# Designing a minibinder for a crAss001_48 related protein from Aeromonas

A lone tyrosine marks one end of the binding site on this target, a crAss001_48 related protein from Aeromonas. Acidic residues lie beside it, and the largely helical surface continues through leucines and valines to a pair of arginines.

Target sequence: MTERKLYQCHKRVHAIPMTRGDYNALRNWELPANENPADEGYLVVYNQDTEAEHISWSPKAVFDEGYTEVENQHLPEWHQRMLLEHKELGARVEALDAALYGGICKDFPAPEKMRLKRQLDAMDAYLKALTARVVAASRALRAEEVL

Starting binder, 94 residues: MSFEGLSEEERLEKERERKEEAREERRLERELEELQDEKSVIKKEFRKIEERAEELGISEDLVDKISYGVRKYLRKPMQEVVSMLVKYYIRKPR

Modelled complex:
């Protein structure tokens, strides 16, 4: 019995909006009769600018569910990842704070509430430190530009 | 020498714009520090109240809701200030 195992995606891709019909024309492929050439989607490029580069097509709804456009693409990848980490951590802090102190977790056992409060305190400290790093890295970039 | 006059005037305007930008950036950094300090003070005071809630006759649920409401009120301004600082610093040159 072959079981489908769950996998988590972690790679970044490049993509251009492209209909199914335009993609098949790019590949010099005939469009199957059961597919609509006007279906919206993306040309998706994996491993761009490497020997392992390859392309595929994804329906718009499928692609949009799994991907968002990277912000500040002119910055180095490490800087982009730091900005994303800061945004995501802030959202997680907000969610946990609301759960603990907004009433959602009032039925939780007291030991578990205490562990979650300690977790929130640690996440707050991390967010404060990460905020300082984000501001400092961004300021350093501006200082180089002025020189 | 109209060319030099125009160049000097453009240079002075650029310097004025840079000074205004630096002043706004310092204002935002100060505001972020003040908000972070305010959040820290509020968190400490509510923690003291939580530790003594039963002794003081205060509902812990009420304390939690008020504390959360105040922290939530501060969170959005802090996020906006950080976003503005980052945007100013990493803005693309044109």
């Amino acid at each position: 019995m072959t079981e489908r195992k769950l996998y988590q995606c972690h790679k970044r891709v490049h993509a251009i909006p492209m209909t199914r019909g335009d993609y098949n024309a790019l590949r010099n492929w005939e469009l199957p009769a059961n597919e609509n050439p006007a279906d919206e989607g993306y040309l998706v490029v994996y491993n761009q600018d490497t020997e392992a580069e390859h392309i595929s097509w994804s329906p718009k709804a499928v692609f949009d569910e799994g991907y968002t456009e990277v912000e500040n693409q002119h910055l180095p990848e490490w800087h982009q990842r730091m900005l994303l980490e800061h945004k995501e951590l802030g959202a997680r802090v907000e969610a946990l704070d609301a759960a603990l102190y907004g009433g959602i977790c009032k039925d939780f056992p007291a030991p578990e509430k205490m562990r979650l409060k300690r977790q929130l305190d640690a996440m707050d400290a991390y967010l404060k430190a990460l905020t300082a790093r984000v501001v400092a890295a961004s300021r350093a970039l501006r200082a180089e530009e002025v020189l | 020498m109209s060319f030099e006059g125009l160049s000097e005037e453009e240079r002075l305007e650029k310097e004025r714009e840079r000074k205004e930008e630096a002043r706004e950036e310092r204002r935002l950094e100060r505001e972020l520090e003040e908000l972070q300090d305010e959040k820290s003070v509020i968190k400490k005071e509510f923690r003291k109240i939580e530790e003594r809630a039963e002794e003081l006759g205060i509902s812990e649920d009420l304390v939690d809701k008020i504390s959360y409401g105040v922290r939530k009120y501060l969170r959005k301004p802090m996020q906006e200030v950080v976003s503005m600082l980052v945007k100013y610093y990493i803005r693309k040159p044109r």

The binder meets the target with two helices and a terminal loop. Each variant adds mutations to the parent, the best binder so far. All structures and binding effects are computed, and experiments might show something different.

1. Problem: Binder Arg18 grazes target Val146, Glu21 forms a salt bridge with target Arg142, and Lys65 brushes target Tyr101. What do R18K, E21D and K65F do? Solution: The modelled interaction gets weaker, and the starting binder remains the parent. Phe65 rests on target Gly102, but Lys18 and Asp21 make no lasting contact. Aspartate is probably too short to keep the bridge.

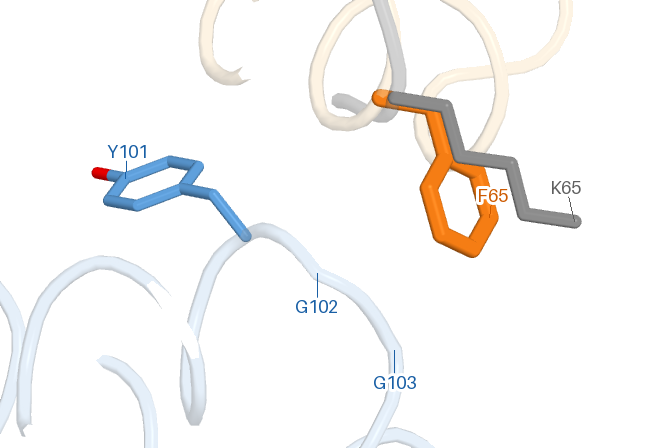
K65F beside target Tyr101 and Gly102, with the old side chain gray, the new one orange and target residues blue. These views use one predicted model apiece and draw its polar contacts as dashes; the text counts only contacts that most of the models share.

2. Problem: Binder Lys65 and Gln79 skim target Tyr101 and Glu94 respectively, while loop residue Ile90 lies against target Asn72, Leu75, Ser138 and Leu141. How do K65F, Q79M and I90T fare? Solution: The modelled interaction is essentially unchanged, so the parent stays. Met79 reaches target His86 and Leu127. Thr90 keeps a backbone hydrogen bond to target His74 but packs less widely, and binder Lys43 loses its salt bridges. Gains and losses may cancel.

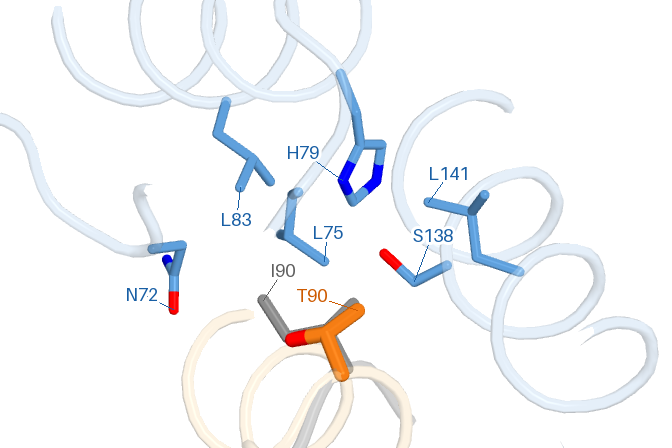
I90T among target Asn72, Leu75, Ser138 and Leu141.

3. Problem: Binder Tyr89 covers target Ser138, Arg139 and Arg142, while Lys65 grazes target Tyr101 and Pro93 grazes target Glu145. What follows from K65D, Y89F and P93L? Solution: The modelled interaction weakens, and the variant is dropped. Phe89 keeps the same partners and Leu93 meets target Leu141, though binder Ile90 leaves target Ser138. These contacts do not clearly explain the decline.

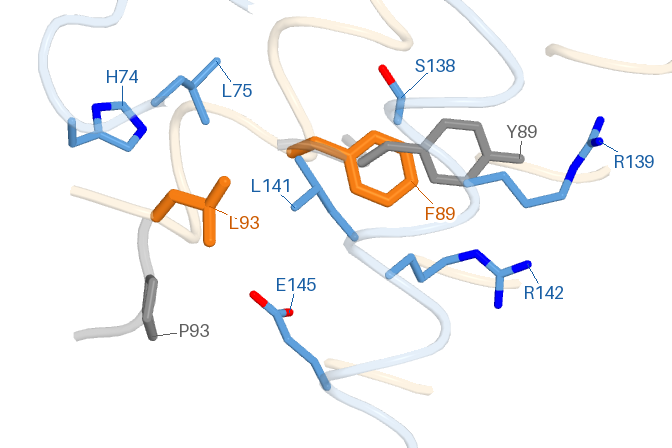
Y89F and P93L near target Ser138, Arg139, Leu141 and Arg142.

4. Problem: Binder Glu21 pairs with target Arg142, Gln36 leans on target Lys128, and Arg91 puts a positive charge near the same target arginine. What is the effect of E21A, Q36L and R91E? Solution: The result is a weaker modelled interaction, so the parent is kept. None of the new residues holds a steady contact. Relieving the repulsion apparently cannot repay the lost bridge and packing.

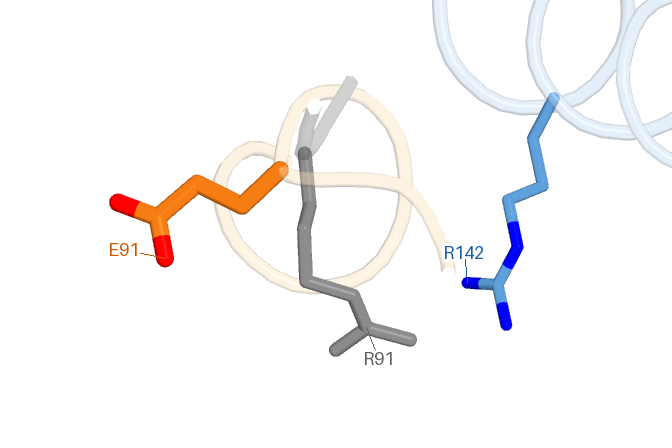
R91E shown with target Arg142.

5. Problem: Binder Glu25 brushes target Arg142, Gln36 touches target Lys128, and Arg75 lies along target Glu94 while pairing with target Asp97. What happens with E25D, Q36R and R75A? Solution: The modelled interaction becomes far weaker, and the variant, which cannot be placed reliably, is discarded. Alanine cannot form the salt bridge and Arg36 may repel target Lys128, but neither effect is isolated.

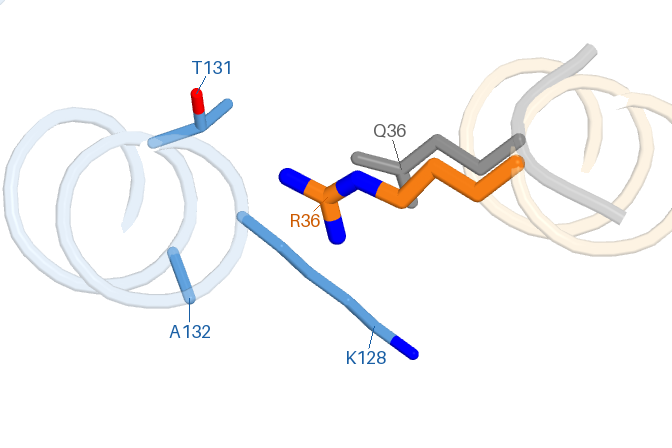
Q36R near target Lys128, Thr131 and Ala132.

6. Problem: Binder Ala22 has no steady partner, Gln79 skims target Glu94, and Pro93 skims target Glu145. How do A22I, Q79M and P93L compare with the parent? Solution: The modelled interaction gets stronger, and this variant becomes the parent. Met79, on the second helix, settles against target His86, Gly90 and Leu127. Leu93, in the loop, meets target Leu75, Leu141 and Glu145 and makes a backbone hydrogen bond to target His74. Ile22 stays free, and binder Glu21 loses its bridge. Added hydrophobic packing probably helps, although Q79M and P93L each appeared earlier in combinations that brought no gain.

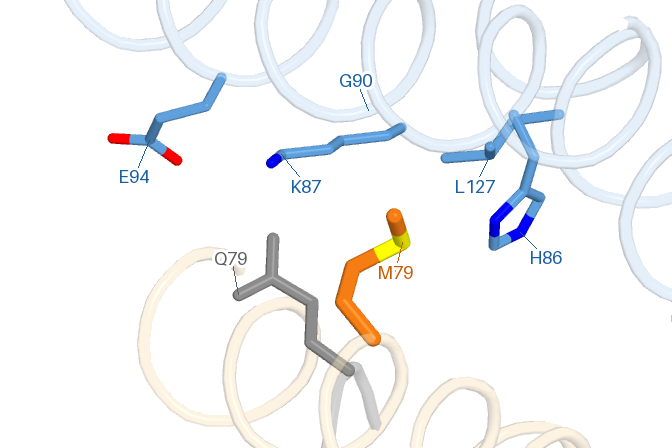
Q79M among target His86, Gly90, Glu94 and Leu127.

7. Problem: Binder Met1 has no lasting contact, Glu29 pairs with target Arg139, and Tyr68 hydrogen-bonds to target Glu94 while lying across target Asp97, Ala98, Tyr101 and Gly102. What do M1W, E29W and Y68A bring? Solution: A much weaker modelled interaction leaves the parent in place. No dependable binding arrangement emerges, plausibly because a broad aromatic contact and a salt bridge vanish together.

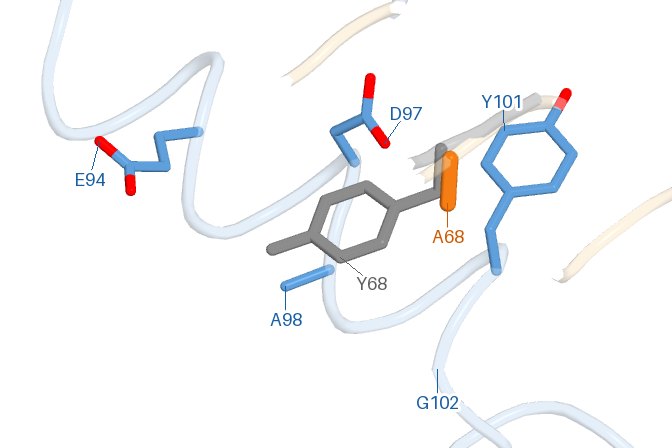
Y68A facing target Glu94, Asp97, Ala98 and Tyr101.

8. Problem: Binder Asp64 touches target Tyr101, Val86 touches target Leu83 and Ser138, and Tyr89 spans target Val135, Ser138, Arg139 and Arg142. Where do D64L, V86H and Y89Q lead? Solution: The modelled interaction weakens greatly, and nothing is kept. The binder's new His86 hydrogen-bonds to the target's His86, and Gln89 to target His79 and the Val134 backbone. However, Leu64 leaves target Tyr101, and binder Tyr68, Arg75 and Met79 shed contacts. The new polar bonds may pull the second helix out of register.

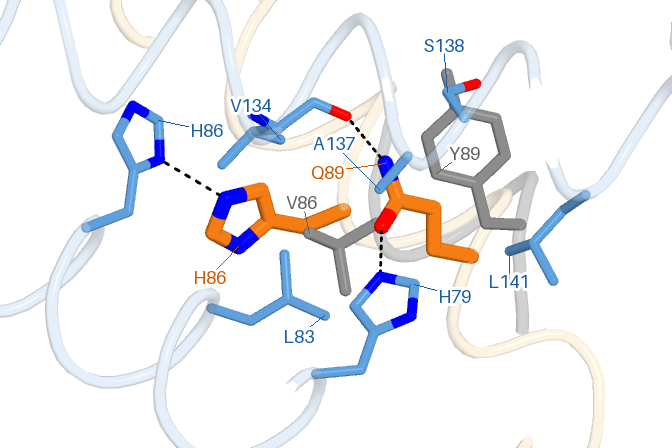
Y89Q and V86H near target His79, His86 and Val134, with the old binder laid onto the new pose.

9. Problem: Binder Lys19 has no steady partner, Glu25 now pairs with target Arg142, and Tyr89 covers target Val135, Ser138, Arg139 and Arg142. What comes of K19R, E25A and Y89S? Solution: The modelled interaction strengthens, and all three mutations pass into the parent. Ser89 touches target Ser138 and hydrogen-bonds to target Arg142, against which binder Ala25 and Ile22 now pack. Arg19 stays free, while binder Arg18 pairs with target Glu145. Smaller side chains probably let both helices close around the target arginine, outweighing a lost salt bridge.

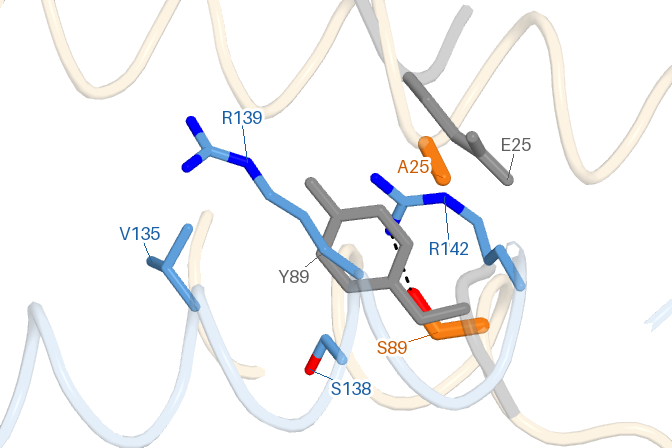
Y89S and E25A beside target Val135, Ser138, Arg139 and Arg142.

10. Problem: Binder Leu32 grazes target Thr131 and Val135, Val82 rests on target His86, and Ser89 hydrogen-bonds to target Arg142. How do L32W, V82T and S89D fare? Solution: The modelled interaction is far weaker, with no reliable placement, so the parent stands. Aspartate might seem suited to nearby arginines, but enclosing a charge can be costly. Tryptophan's bulk or threonine's polarity could equally be responsible.

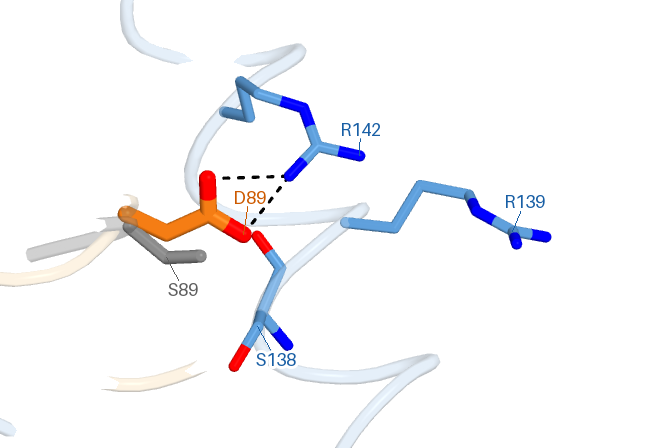
S89D near target Ser138, Arg139 and Arg142.

11. Problem: Binder Lys39 pairs with target Asp124, Asp64 touches target Tyr101, and Val82 touches target His86. What do K39F, D64E and V82T change? Solution: The modelled interaction gets weaker, and the variant is set aside. The binder shifts: Phe39 finds no partner, Glu64 only skims target Lys106, and Thr82 moves to target Leu127. Losing the Lys39 bridge may permit this slide, which makes new polar contacts but breaks binder Tyr68's hydrogen bond.

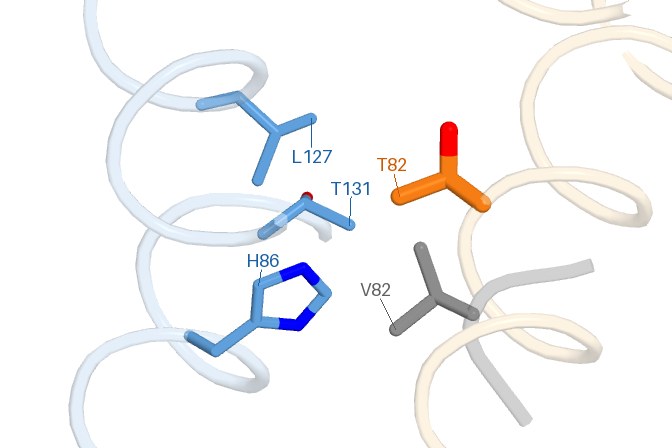
V82T near target His86, Leu127 and Thr131, with the old binder laid onto the new pose.

12. Problem: Binder Arg19 is free, Ala25 meets target Arg142, and Arg75 lies on target Val93 while bridging target Glu94 and Asp97. What results from R19Y, A25I and R75I? Solution: The parent is retained, as the modelled interaction weakens sharply. Tyr19 stays free and Ile25 keeps its partner, but Ile75 only grazes the target, and binder Arg18 and Ile22 lose contacts. Isoleucine likely lacks the reach and charge that the acidic patch requires.

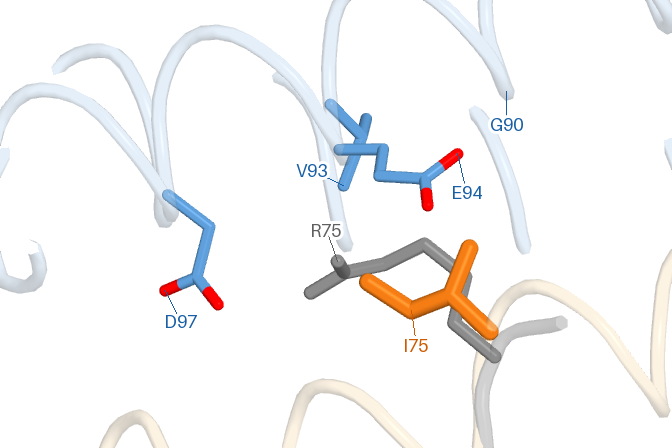
R75I opposite target Val93, Glu94 and Asp97.

13. Problem: Binder Gly69 and Val81 have no steady target contacts, whereas Ser89 sits against target Ser138 and Arg142. What about G69D, V81T and S89R? Solution: They make the modelled interaction much weaker and are dropped. With no trustworthy arrangement to inspect, one possibility is that Arg89 crowds and repels the target arginines. The other mutations might also unsettle the second helix.

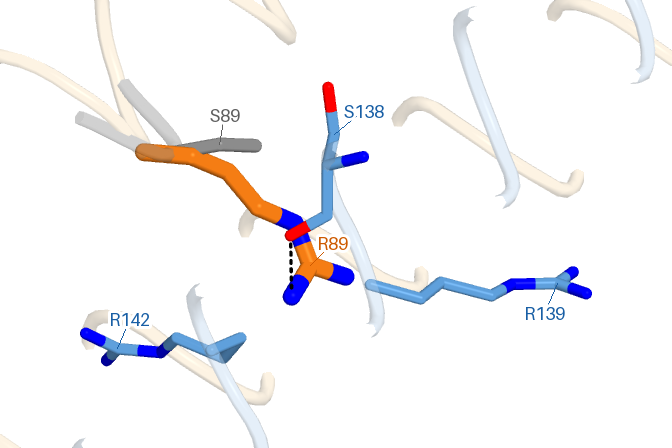
S89R beside target Ser138, Arg139 and Arg142.

14. Problem: Binder Leu85 rests on target Val135, Val86 on target Leu83, and Ser89 on target Ser138 and Arg142. How do L85Y, V86I and S89V perform? Solution: The modelled interaction turns far weaker, leaving the parent unchanged. Tyr85 hydrogen-bonds to target Arg142 and Ile86 adds target Val134, but Val89 loses the arginine and the binder's loop sheds contacts. Extra bulk at this end of the helix may displace the loop.

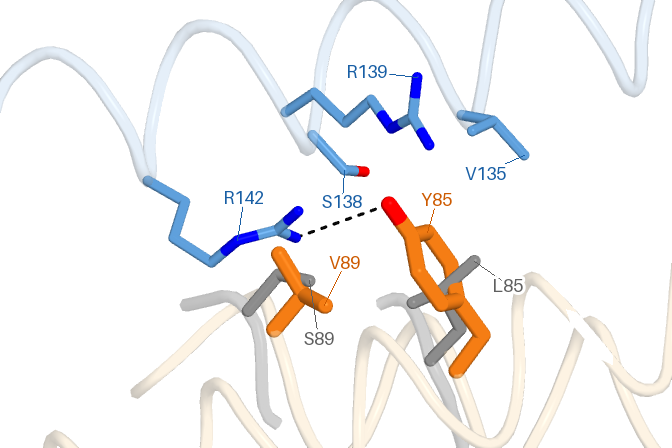
L85Y and S89V near target Val135, Ser138 and Arg142.

15. Problem: Binder Lys39 pairs with target Asp124, Lys72 brushes target Glu94, and Arg75 bridges target Glu94 and Asp97. What follows K39E, K72R and R75E? Solution: The modelled interaction gets much weaker, and the parent stays. Arg72 gains a bridge to target Glu94, but Glu39 loses contact and Glu75 sits near target Asp97 and Asp124. Repulsion between acids probably overwhelms the new pairing.

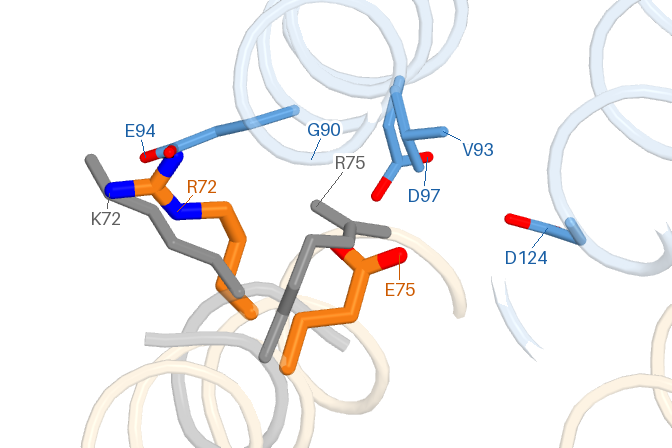
R75E and K72R facing target Glu94, Asp97 and Asp124.

16. Problem: Binder Glu29 bridges target Arg139 and Arg142, Tyr68 lies between target Glu94 and Gly102, and Arg71 pairs with target Asp97. What do E29W, Y68H and R71F produce? Solution: A far weaker modelled interaction results, with no dependable placement, and the variant is discarded. The aromatic replacements at 29 and 71 cannot form salt bridges, and histidine may cover less surface than tyrosine.

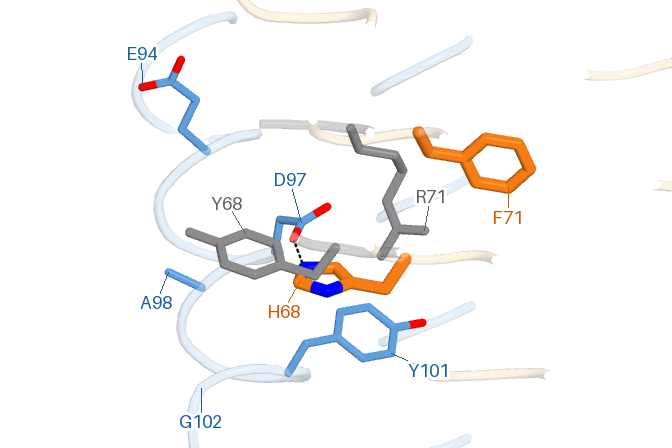
Y68H and R71F near target Glu94, Asp97 and Tyr101.

17. Problem: Binder Ile22 and Ser89 both meet target Arg142, and Asp64 touches target Tyr101. How do I22L, D64E and S89R compare? Solution: The modelled interaction weakens greatly, so the parent is kept. Leu22 retains its partner and Glu64 adds a bridge to target Lys117, but Arg89 presses against target Arg139 and Arg142, and binder Glu29 loses its bridge to the latter. Crowded positive charges are the likely cause.

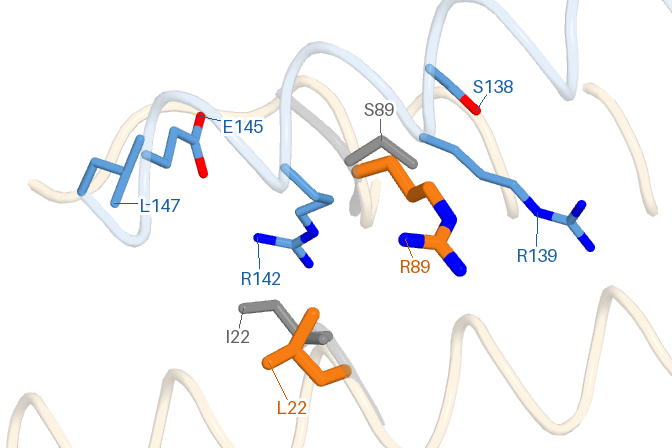
S89R and I22L beside target Ser138, Arg139 and Arg142.

The best design is variant 9, carrying K19R, A22I, E25A, Q79M, Y89S and P93L. Its modelled interaction is far stronger than the starting binder's, and its interface is predicted with confidence.

Final sequence: MSFEGLSEEERLEKERERREEIREARRLERELEELQDEKSVIKKEFRKIEERAEELGISEDLVDKISYGVRKYLRKPMMEVVSMLVKYSIRKLR

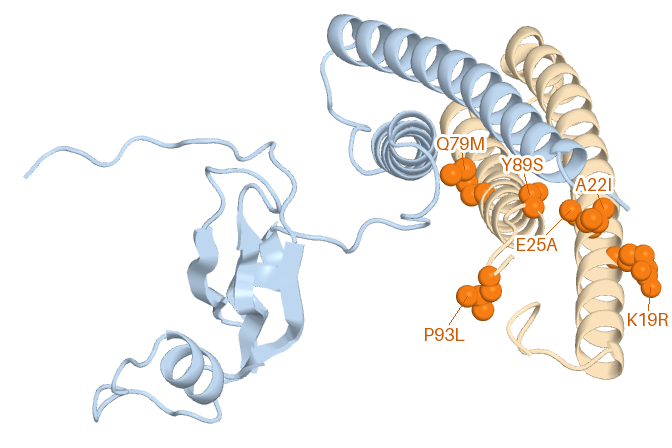
The final complex, with the target pale blue, the binder pale orange and side chains that differ from the start as orange spheres.

Because mutations came in groups, each position's preference is an inference. At the target's acidic end, the predictions favor positive binder residues: Arg71 and Arg75 by target Asp97 and Glu94, and Lys39 by target Asp124, along with binder Tyr68 against target Tyr101. In the middle they favor moderately sized hydrophobic side chains, namely binder Met79, Val82, Leu85 and Val86, with Ile90 and Leu93 in the loop. Around target Arg139 and Arg142 they favor acidic Glu29, nonpolar Ile22, and small Ala25 and Ser89 on the binder. They disfavor removing the ring at binder position 68, removing or reversing the charge at 39 or 75, putting tryptophan at 29, adding bulk around 85 and 86, and placing arginine at 89.